# Nanobody substitutions at a helix and strand of a Paraburkholderia methyltransferase

The surface covered by this nanobody comprised an N-terminal helix, a short loop and the following β-strand of a Paraburkholderia methyltransferase. All structures and binding effects were computed, not measured.

Target sequence, possibly a single domain: MKDGQIDANLRALYRALRPGGILGVEEHRARPGTALQQMIDTGYVTKDYVIEHAKAAGFTLSGRSEINADTRDTKDYPHGVWSLPSTYTGGDVDRARYAAIGESDRMTLKFVKAQ

Starting nanobody: QVQLQESGGGLVQAGGSLRLSCTASGRTFSIDAMGWFRQAPGKDREFVAAIFHGMVVWDNAGSVKGRFTISRDNAKNTVYLQMNSLKPEDTAVYYCAAFVSPSTDSDDFLLYWGQGTQVTVSS

Computed backbone of the complex, before any changes:
Amino acid sequence: MKDGQIDANLRALYRALRPGGILGVEEHRARPGTALQQMIDTGYVTKDYVIEHAKAAGFTLSGRSEINADTRDTKDYPHGVWSLPSTYTGGDVDRARYAAIGESDRMTLKFVKAQ
Amino acid sequence: QVQLQESGGGLVQAGGSLRLSCTASGRTFSIDAMGWFRQAPGKDREFVAAIFHGMVVWDNAGSVKGRFTISRDNAKNTVYLQMNSLKPEDTAVYYCAAFVSPSTDSDDFLLYWGQGTQVTVSS
């Protein structure tokens, strides 16, 4: 993930949505306070990072949900989030452990484009 | 400039599935994200879903969430939209879109469109 590209993409989405449009976001959730380089290396991003960049693009946070939370996701894998299903970047190494975890712990956010 | 070619549309019965594909060509190194919009007859084009890097975003109208899945094959510059549990209201022309930033955080908005592929869901 490149820092500047997320801003440009969110601005492009903002312009493409109609006024009052609603944008849902799912993203692999890092522990609060995770440094930017660690987010790049592991593929987990903090909720604050996503909210901050969406707000900078013009969106307003209008809701959140824990529906995609997964407490089994320890976020400490050699290949970051890509160790988990269905990517399995580590191949057969620890595959049963990763299968038992399943999908990553993910934030679920709702943003709105004001009228 | 970027050219996009959609495929995989067609006629399908309600409850059925289709997988749309879109392959990018041209200046593909400049593509930051790819996604899908759709336009039903007599309506404005609406956002369906997009994928950029690891983040998946969708229009939270509720009608497509949980039924449509977006994925990307970077080696083939191809984005896919897997559409399950299709309903007649999903009938539309589906457009692939490429989000292209001109290498800066400028306010420039470059959204390239494919020709569209028709999806028709019969009751």

Numbering is sequential along each chain and follows no antibody scheme.

## Trial 1: F109→L

The starting design had no reliable pose, so the contacts of its CDR3 residue F109 were unknown. Judged against that design, F109→L conferred greatly improved predicted binding, and the variant became the current lead. L109 lay against A8 and N9 of the target helix, and its backbone hydrogen-bonded to target R15. A branched aliphatic side chain probably fitted this surface better than a flat ring.

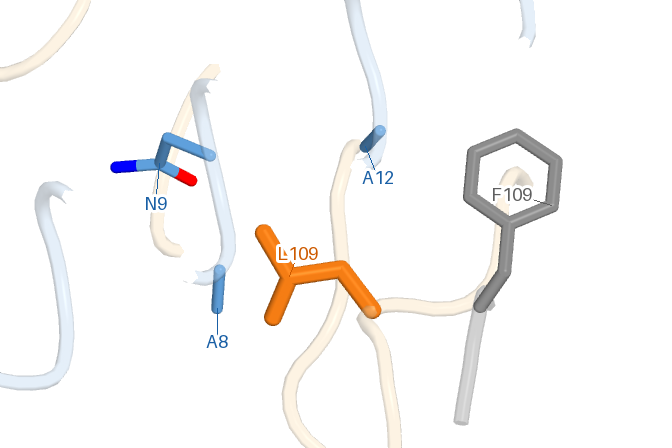
F109→L, with the old binder laid onto the new pose, the old side chain gray, the new one orange and target A8, N9 and A12 blue. In every panel, a dashed line is a polar contact in that particular model; a bond that most other predictions lack is treated as absent in the text.

## Trial 2: F52→I

In CDR2, F52 rested on target N9 and L13. With F52→I included, the binder was expected to outbind the current lead, and the substitution was kept. I52 retained both partners. Elsewhere, binder D59 replaced F47 against target L17, and binder M55 left target I6. The smaller hydrophobic residue may have let CDR2 settle more comfortably beside the helix.

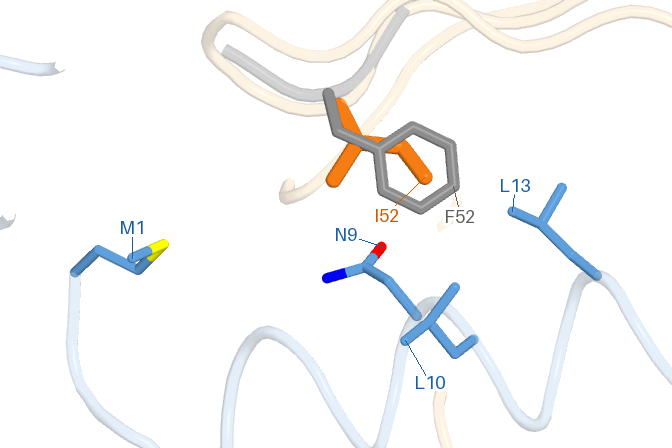
F52→I beside target M1, N9, L10 and L13.

## Trial 3: L109→W

Binder L109 sat against target A8 and N9. Compared with the current lead, L109→W was predicted to reduce affinity, so leucine stayed. The indole touched target A8 and A12, while binder D107 lost its backbone hydrogen bond to target R11. Accommodating the ring may have displaced the neighbouring stretch of CDR3.

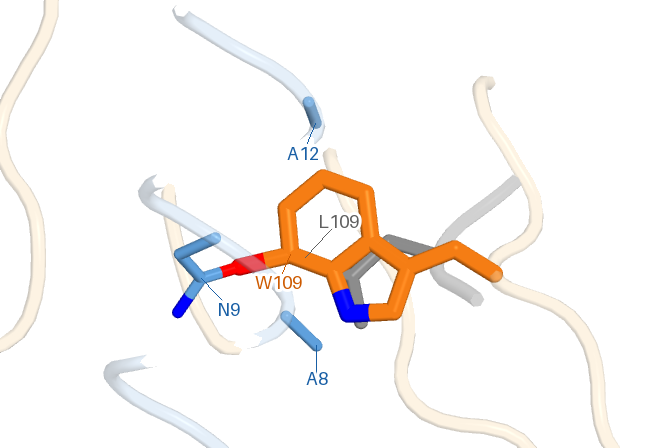
L109→W beside target A8, N9 and A12.

## Trial 4: V57→P

V57 in CDR2 bridged the target's helix and strand, touching L13, L23 and V25. Predicted affinity with V57→P was severely compromised, and the substitution was dropped. No dependable pose emerged. Proline restricts the backbone and lacks an amide hydrogen, so it plausibly distorted the segment running alongside the target strand.

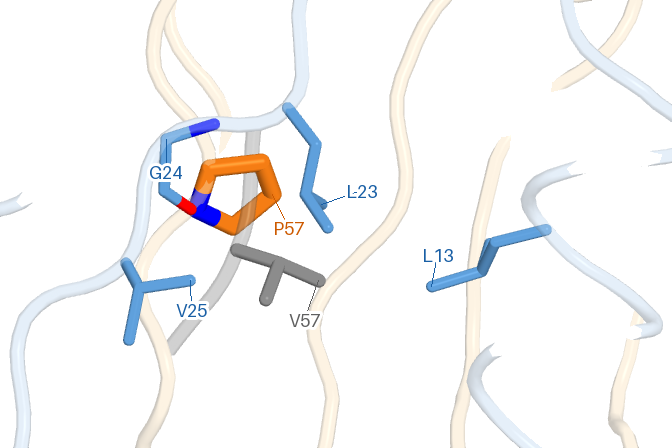
V57→P with target L13, L23, G24 and V25.

## Trial 5: A33→G + G54→T + V56→T

A33 in CDR1 grazed target N9. In CDR2, G54 skimmed target E26, E27 and H28, and V56 shared a backbone hydrogen bond with E26. The triple variant was expected to bind more avidly than the current lead, and replaced it.

T54 hydrogen-bonded to target E27 and leaned on H28 and W82, T56 kept the backbone bond, and G33 had no stable contact. Binder L109 gained target A12, while binder M55 and V57 lost target E27 and L23, respectively. The new contacts of T54 offered a plausible explanation, although no substitution was tested alone.

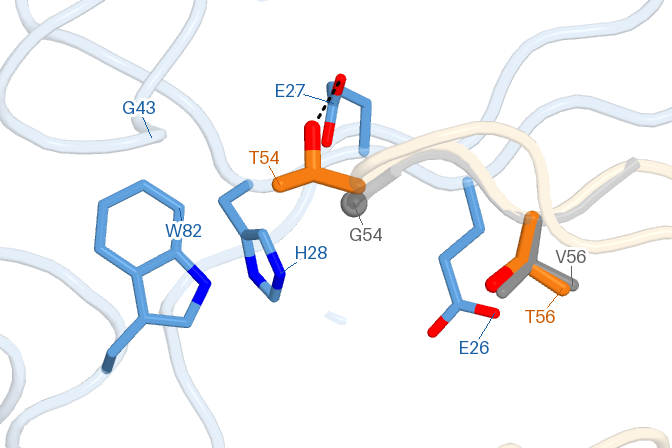
G54→T + V56→T near target E26, E27, H28 and W82.

## Trial 6: M55→F

M55 in CDR2 lay on target V25. In the prediction, M55→F rendered the binder far less potent at binding, and methionine was retained. The variant could not be placed reliably, leaving no contacts to interpret. A rigid ring may have been unable to occupy the space that flexible methionine reached.

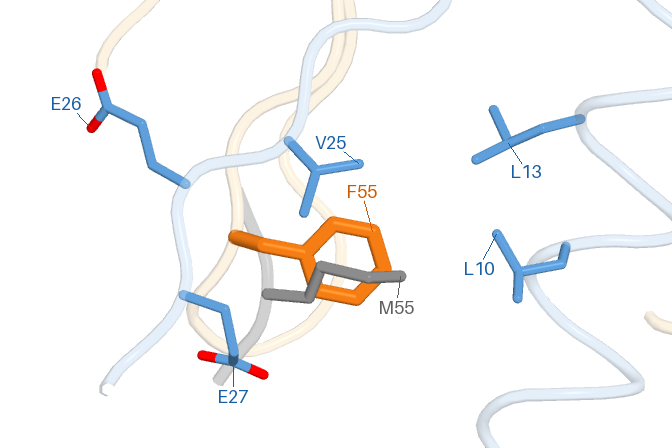
M55→F with target L10, L13, V25 and E27.

## Trial 7: M55→D + T56→L + V57→L

Binder M55 touched target V25, T56 paired with the backbone of target E26, and V57 contacted target L13 and V25. Judged against the current lead, the combination conferred greatly diminished predicted binding and was discarded.

The pose shifted. L57 took over the backbone bond to target E26, L56 lay on target E27 and H28, and D55 only brushed H28. Binder D44 and F47 gained contacts, but T54 lost its hold on target E27 and H28, and I52 left target L13. The CDR2 strand appeared to have slipped in register, possibly in part to keep aspartate off a hydrophobic surface.

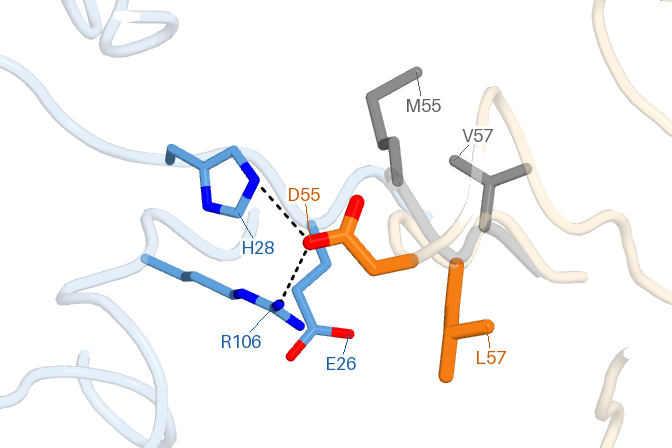
M55→D + V57→L near target E26, H28 and R106, with the old binder laid onto the new pose.

## Trial 8: W58→G

W58 in CDR2 formed a backbone hydrogen bond with target G24 and covered G24, V25 and E26. With W58→G included, the binder was expected to underperform the current lead, so tryptophan stayed. G58 kept only the backbone bond. Binder D59 lost target L17 and R18, and N60 lost target I22, although F47 gained target L17 and L23. Backbone pairing apparently needed support from a side chain lying across the strand.

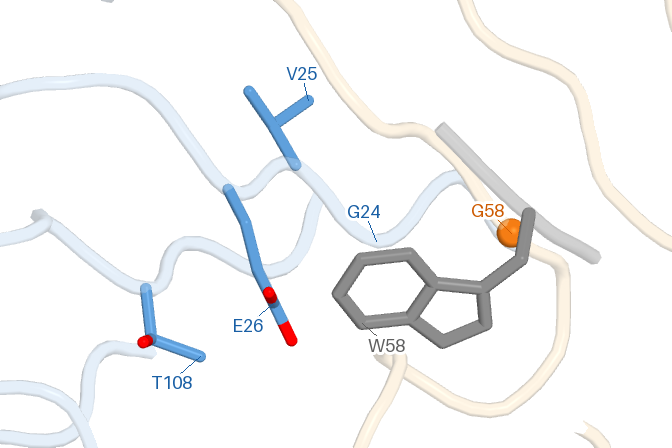
W58→G beside target G24, V25, E26 and T108.

## Trial 9: D32→N + H53→G + S103→D

D32 in CDR1 lightly touched target Q5 and N9, H53 in CDR2 hydrogen-bonded to Q5, and S103 in CDR3 had no persistent partner. Compared with the current lead, the combination was predicted to enhance affinity, and all three substitutions were carried forward.

N32 hydrogen-bonded to target N9, G53 grazed that residue, and D103 remained without a steady contact. Binder M55 gained target L10 and E27, while F99 lost target L13. The amide bond partner and better seating of M55 may have outweighed the lost bond to Q5, but the contributions were not separated.

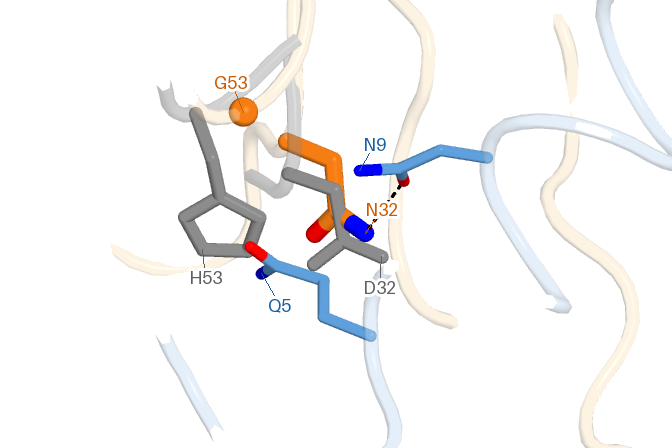
D32→N + H53→G beside target Q5 and N9.

## Trial 10: T54→N + D59→G + F99→V

Binder T54 engaged target E27 and H28. D59 in CDR2 touched target L17 and formed a salt bridge with R18, while F99 in CDR3 rested on target A12. Predicted affinity for the combination was compromised, and it was not kept.

N54 held target H28 without bonding to E27, and G59 and V99 made only glancing contacts. Binder W58 also lost its packing on the strand. The cost probably reflected several weakened anchors and could not be assigned to one.

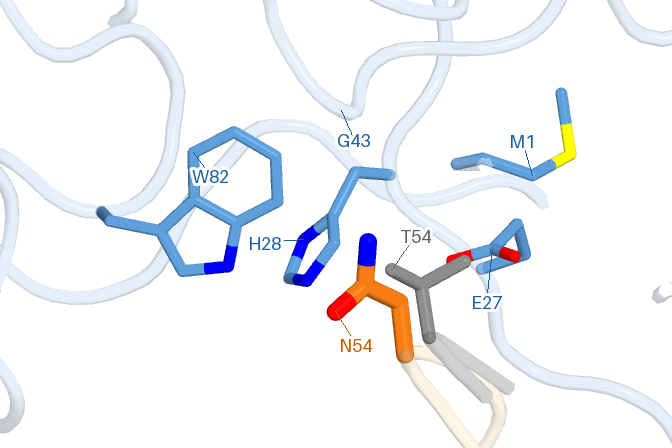
T54→N near target E27, H28 and W82.

## Trial 11: N32→I + I52→R + G53→N

All three binder positions met target N9: N32 through a hydrogen bond, I52 through packing that extended to target L13, and G53 only faintly. As modelled, the substitutions rendered the binder far less potent at binding, and they were rejected.

In a shifted pose, the new residues merely skimmed the target. Binder F99 regained target L13, but T54 lost its bond to target E27, and M55 left target L10 and V25. A long, charged arginine at a hydrophobic contact was one possible cause, and removal of the N32 amide another.

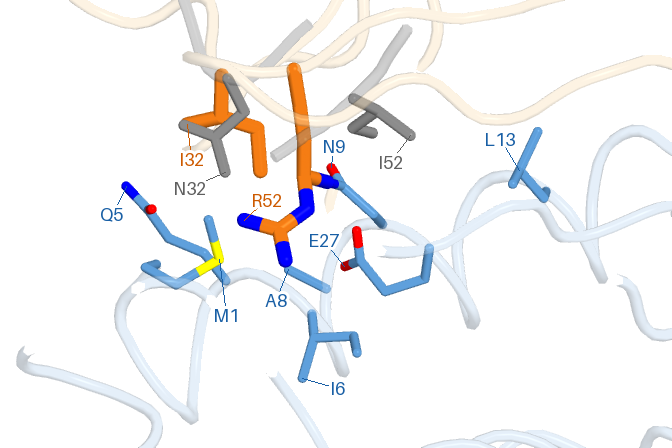
N32→I + I52→R near target Q5, I6, N9, L13 and E27.

## Trial 12: W58→F

Binder W58 spanned target G24, V25 and E26. Judged against the current lead, W58→F conferred essentially no change in predicted binding, and tryptophan was retained. F58 preserved the backbone bond to target G24 and the packing on G24 and E26, losing only V25. A single aromatic ring seemed to cover enough of the strand.

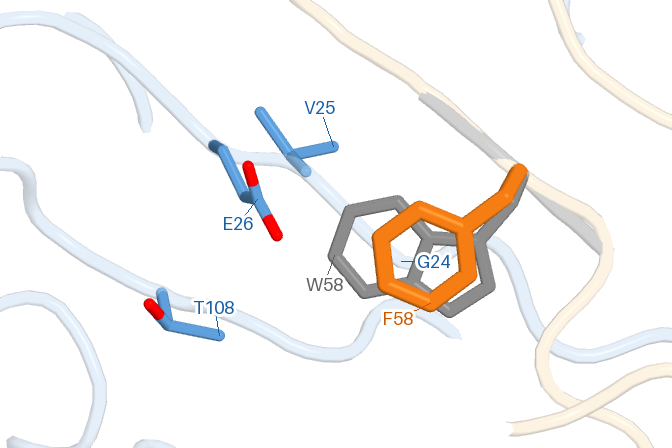
W58→F beside target G24, V25, E26 and T108.

## Trial 13: D108→E

D108 in CDR3 formed salt bridges with target R11 and R15 and also pressed against R15. With D108→E included, the binder was expected to track the current lead closely, and aspartate stayed. E108 bridged only to target R11, suggesting that an acidic group here could serve without engaging both arginines.

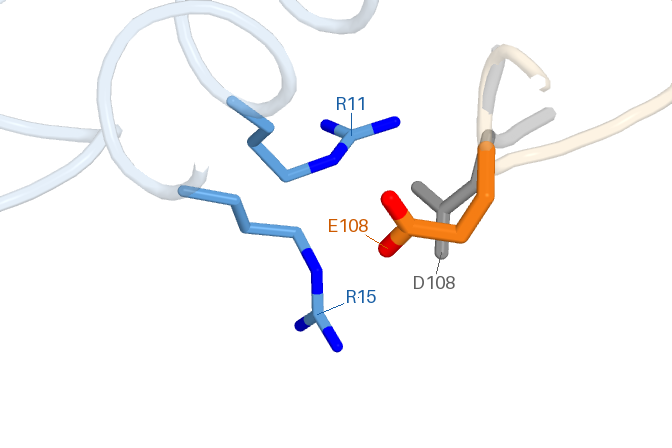
D108→E beside target R11 and R15.

## Trial 14: F99→R

Binder F99 covered A12 on the target helix. Compared with the current lead, F99→R was predicted to reduce affinity and was set aside. R99 hydrogen-bonded to target N9, and binder S101 to target Q5, but D108 lost both salt bridges. The new polar contacts apparently did not repay the loss of hydrophobic packing and charge pairing.

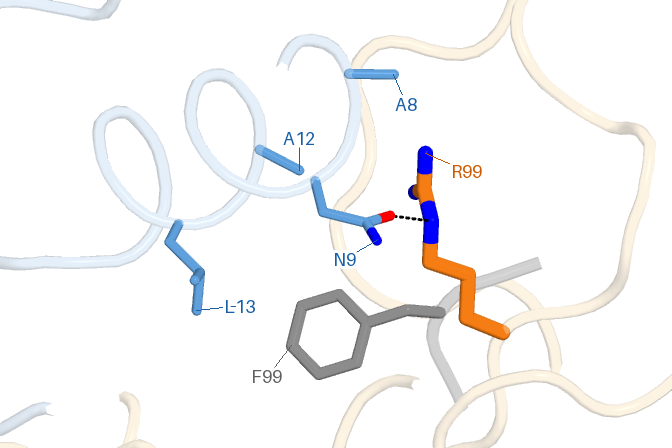
F99→R beside target A8, N9, A12 and L13.

## Trial 15: T54→I + V57→L + D108→Y

Binder T54 held target E27 and H28, V57 touched target L13 and V25, and D108 paired with target R11 and R15. Predicted affinity for the combination was severely compromised, and the current lead stood. No trustworthy pose was available to explain why. Removing a hydroxyl and a negative charge while enlarging position 57 may have disturbed too much at once.

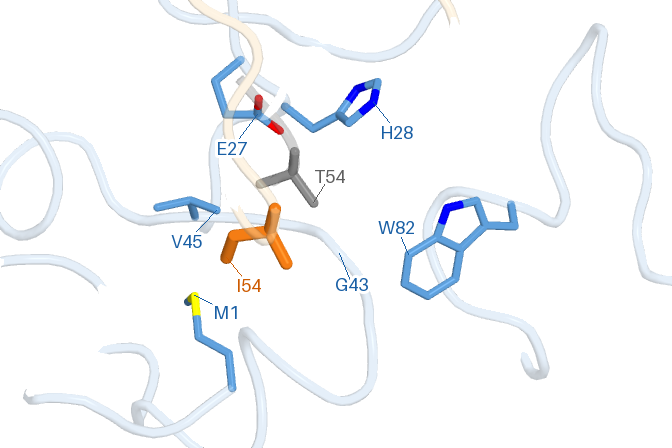
T54→I with target E27, H28, V45 and W82.

## Trial 16: V57→L + W58→F + D108→E

Binder V57 met target L13 and V25, W58 covered target G24 through E26, and D108 bridged target R11 and R15. The triple variant was expected to bind less avidly than the current lead and was not adopted.

F58 and E108 kept the strand contacts and salt bridges, while L57 touched target L13 and L23 but not V25. Binder E46 and F47 gained contacts, whereas N32 lost its bond to target N9 and I52 left target L13. Because the other two substitutions had each been neutral alone, the larger leucine was the likeliest cause, though a combined effect remained possible.

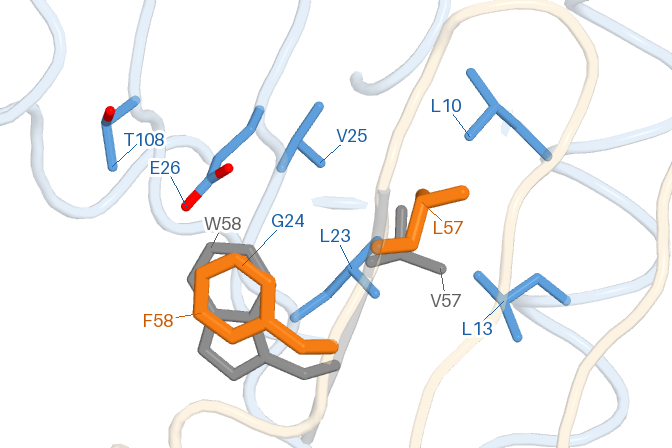
V57→L + W58→F near target L13, L23, G24, V25 and E26.

## Trial 17: V57→D

Binder V57 sat between target L13 and V25. In the prediction, V57→D rendered the binder far less potent at binding, and valine was retained. No credible pose was obtained. Burying a carboxylate between hydrophobic side chains would probably have stripped away its water without supplying a partner.

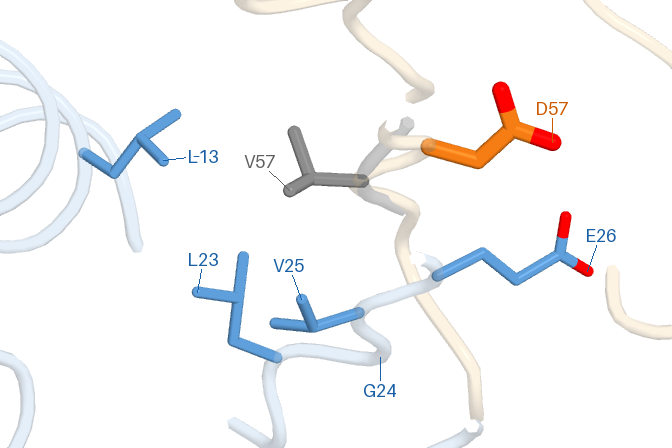
V57→D near target L13, L23 and V25, with the variant laid onto the earlier design's pose.

## The final design and what the target favored

The best design came from trial 9 and combined D32→N + A33→G + F52→I + H53→G + G54→T + V56→T + S103→D + F109→L. It had a confidently modelled interface and far better predicted binding than the start.

Final nanobody: QVQLQESGGGLVQAGGSLRLSCTASGRTFSINGMGWFRQAPGKDREFVAAIIGTMTVWDNAGSVKGRFTISRDNAKNTVYLQMNSLKPEDTAVYYCAAFVSPDTDSDDLLLYWGQGTQVTVSS

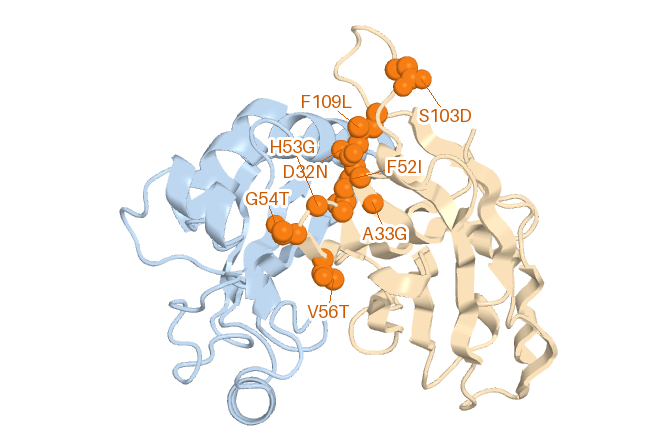
The final complex, with the target pale blue, the binder pale orange and side chains that differ from the start as orange spheres.

The predictions favored a binder that paired with the target strand, with the backbones of T56, W58 and N60 bonded to target E26, G24 and I22. Along this stretch they preferred threonine at 54 for its hydrogen bond, flexible methionine at 55, compact valine at 57 and an aromatic ring at 58, with D59 facing target R18.

Against the helix, they favored branched aliphatic residues at binder positions 52 and 109, an amide at 32 near target N9, phenylalanine at 99 over target A12, and either acidic residue at 108 near target R11 and R15. They disfavored proline, aspartate and probably leucine at 57, aromatic rings at 55 and 109, glycine at 58, and charged side chains at the hydrophobic contacts.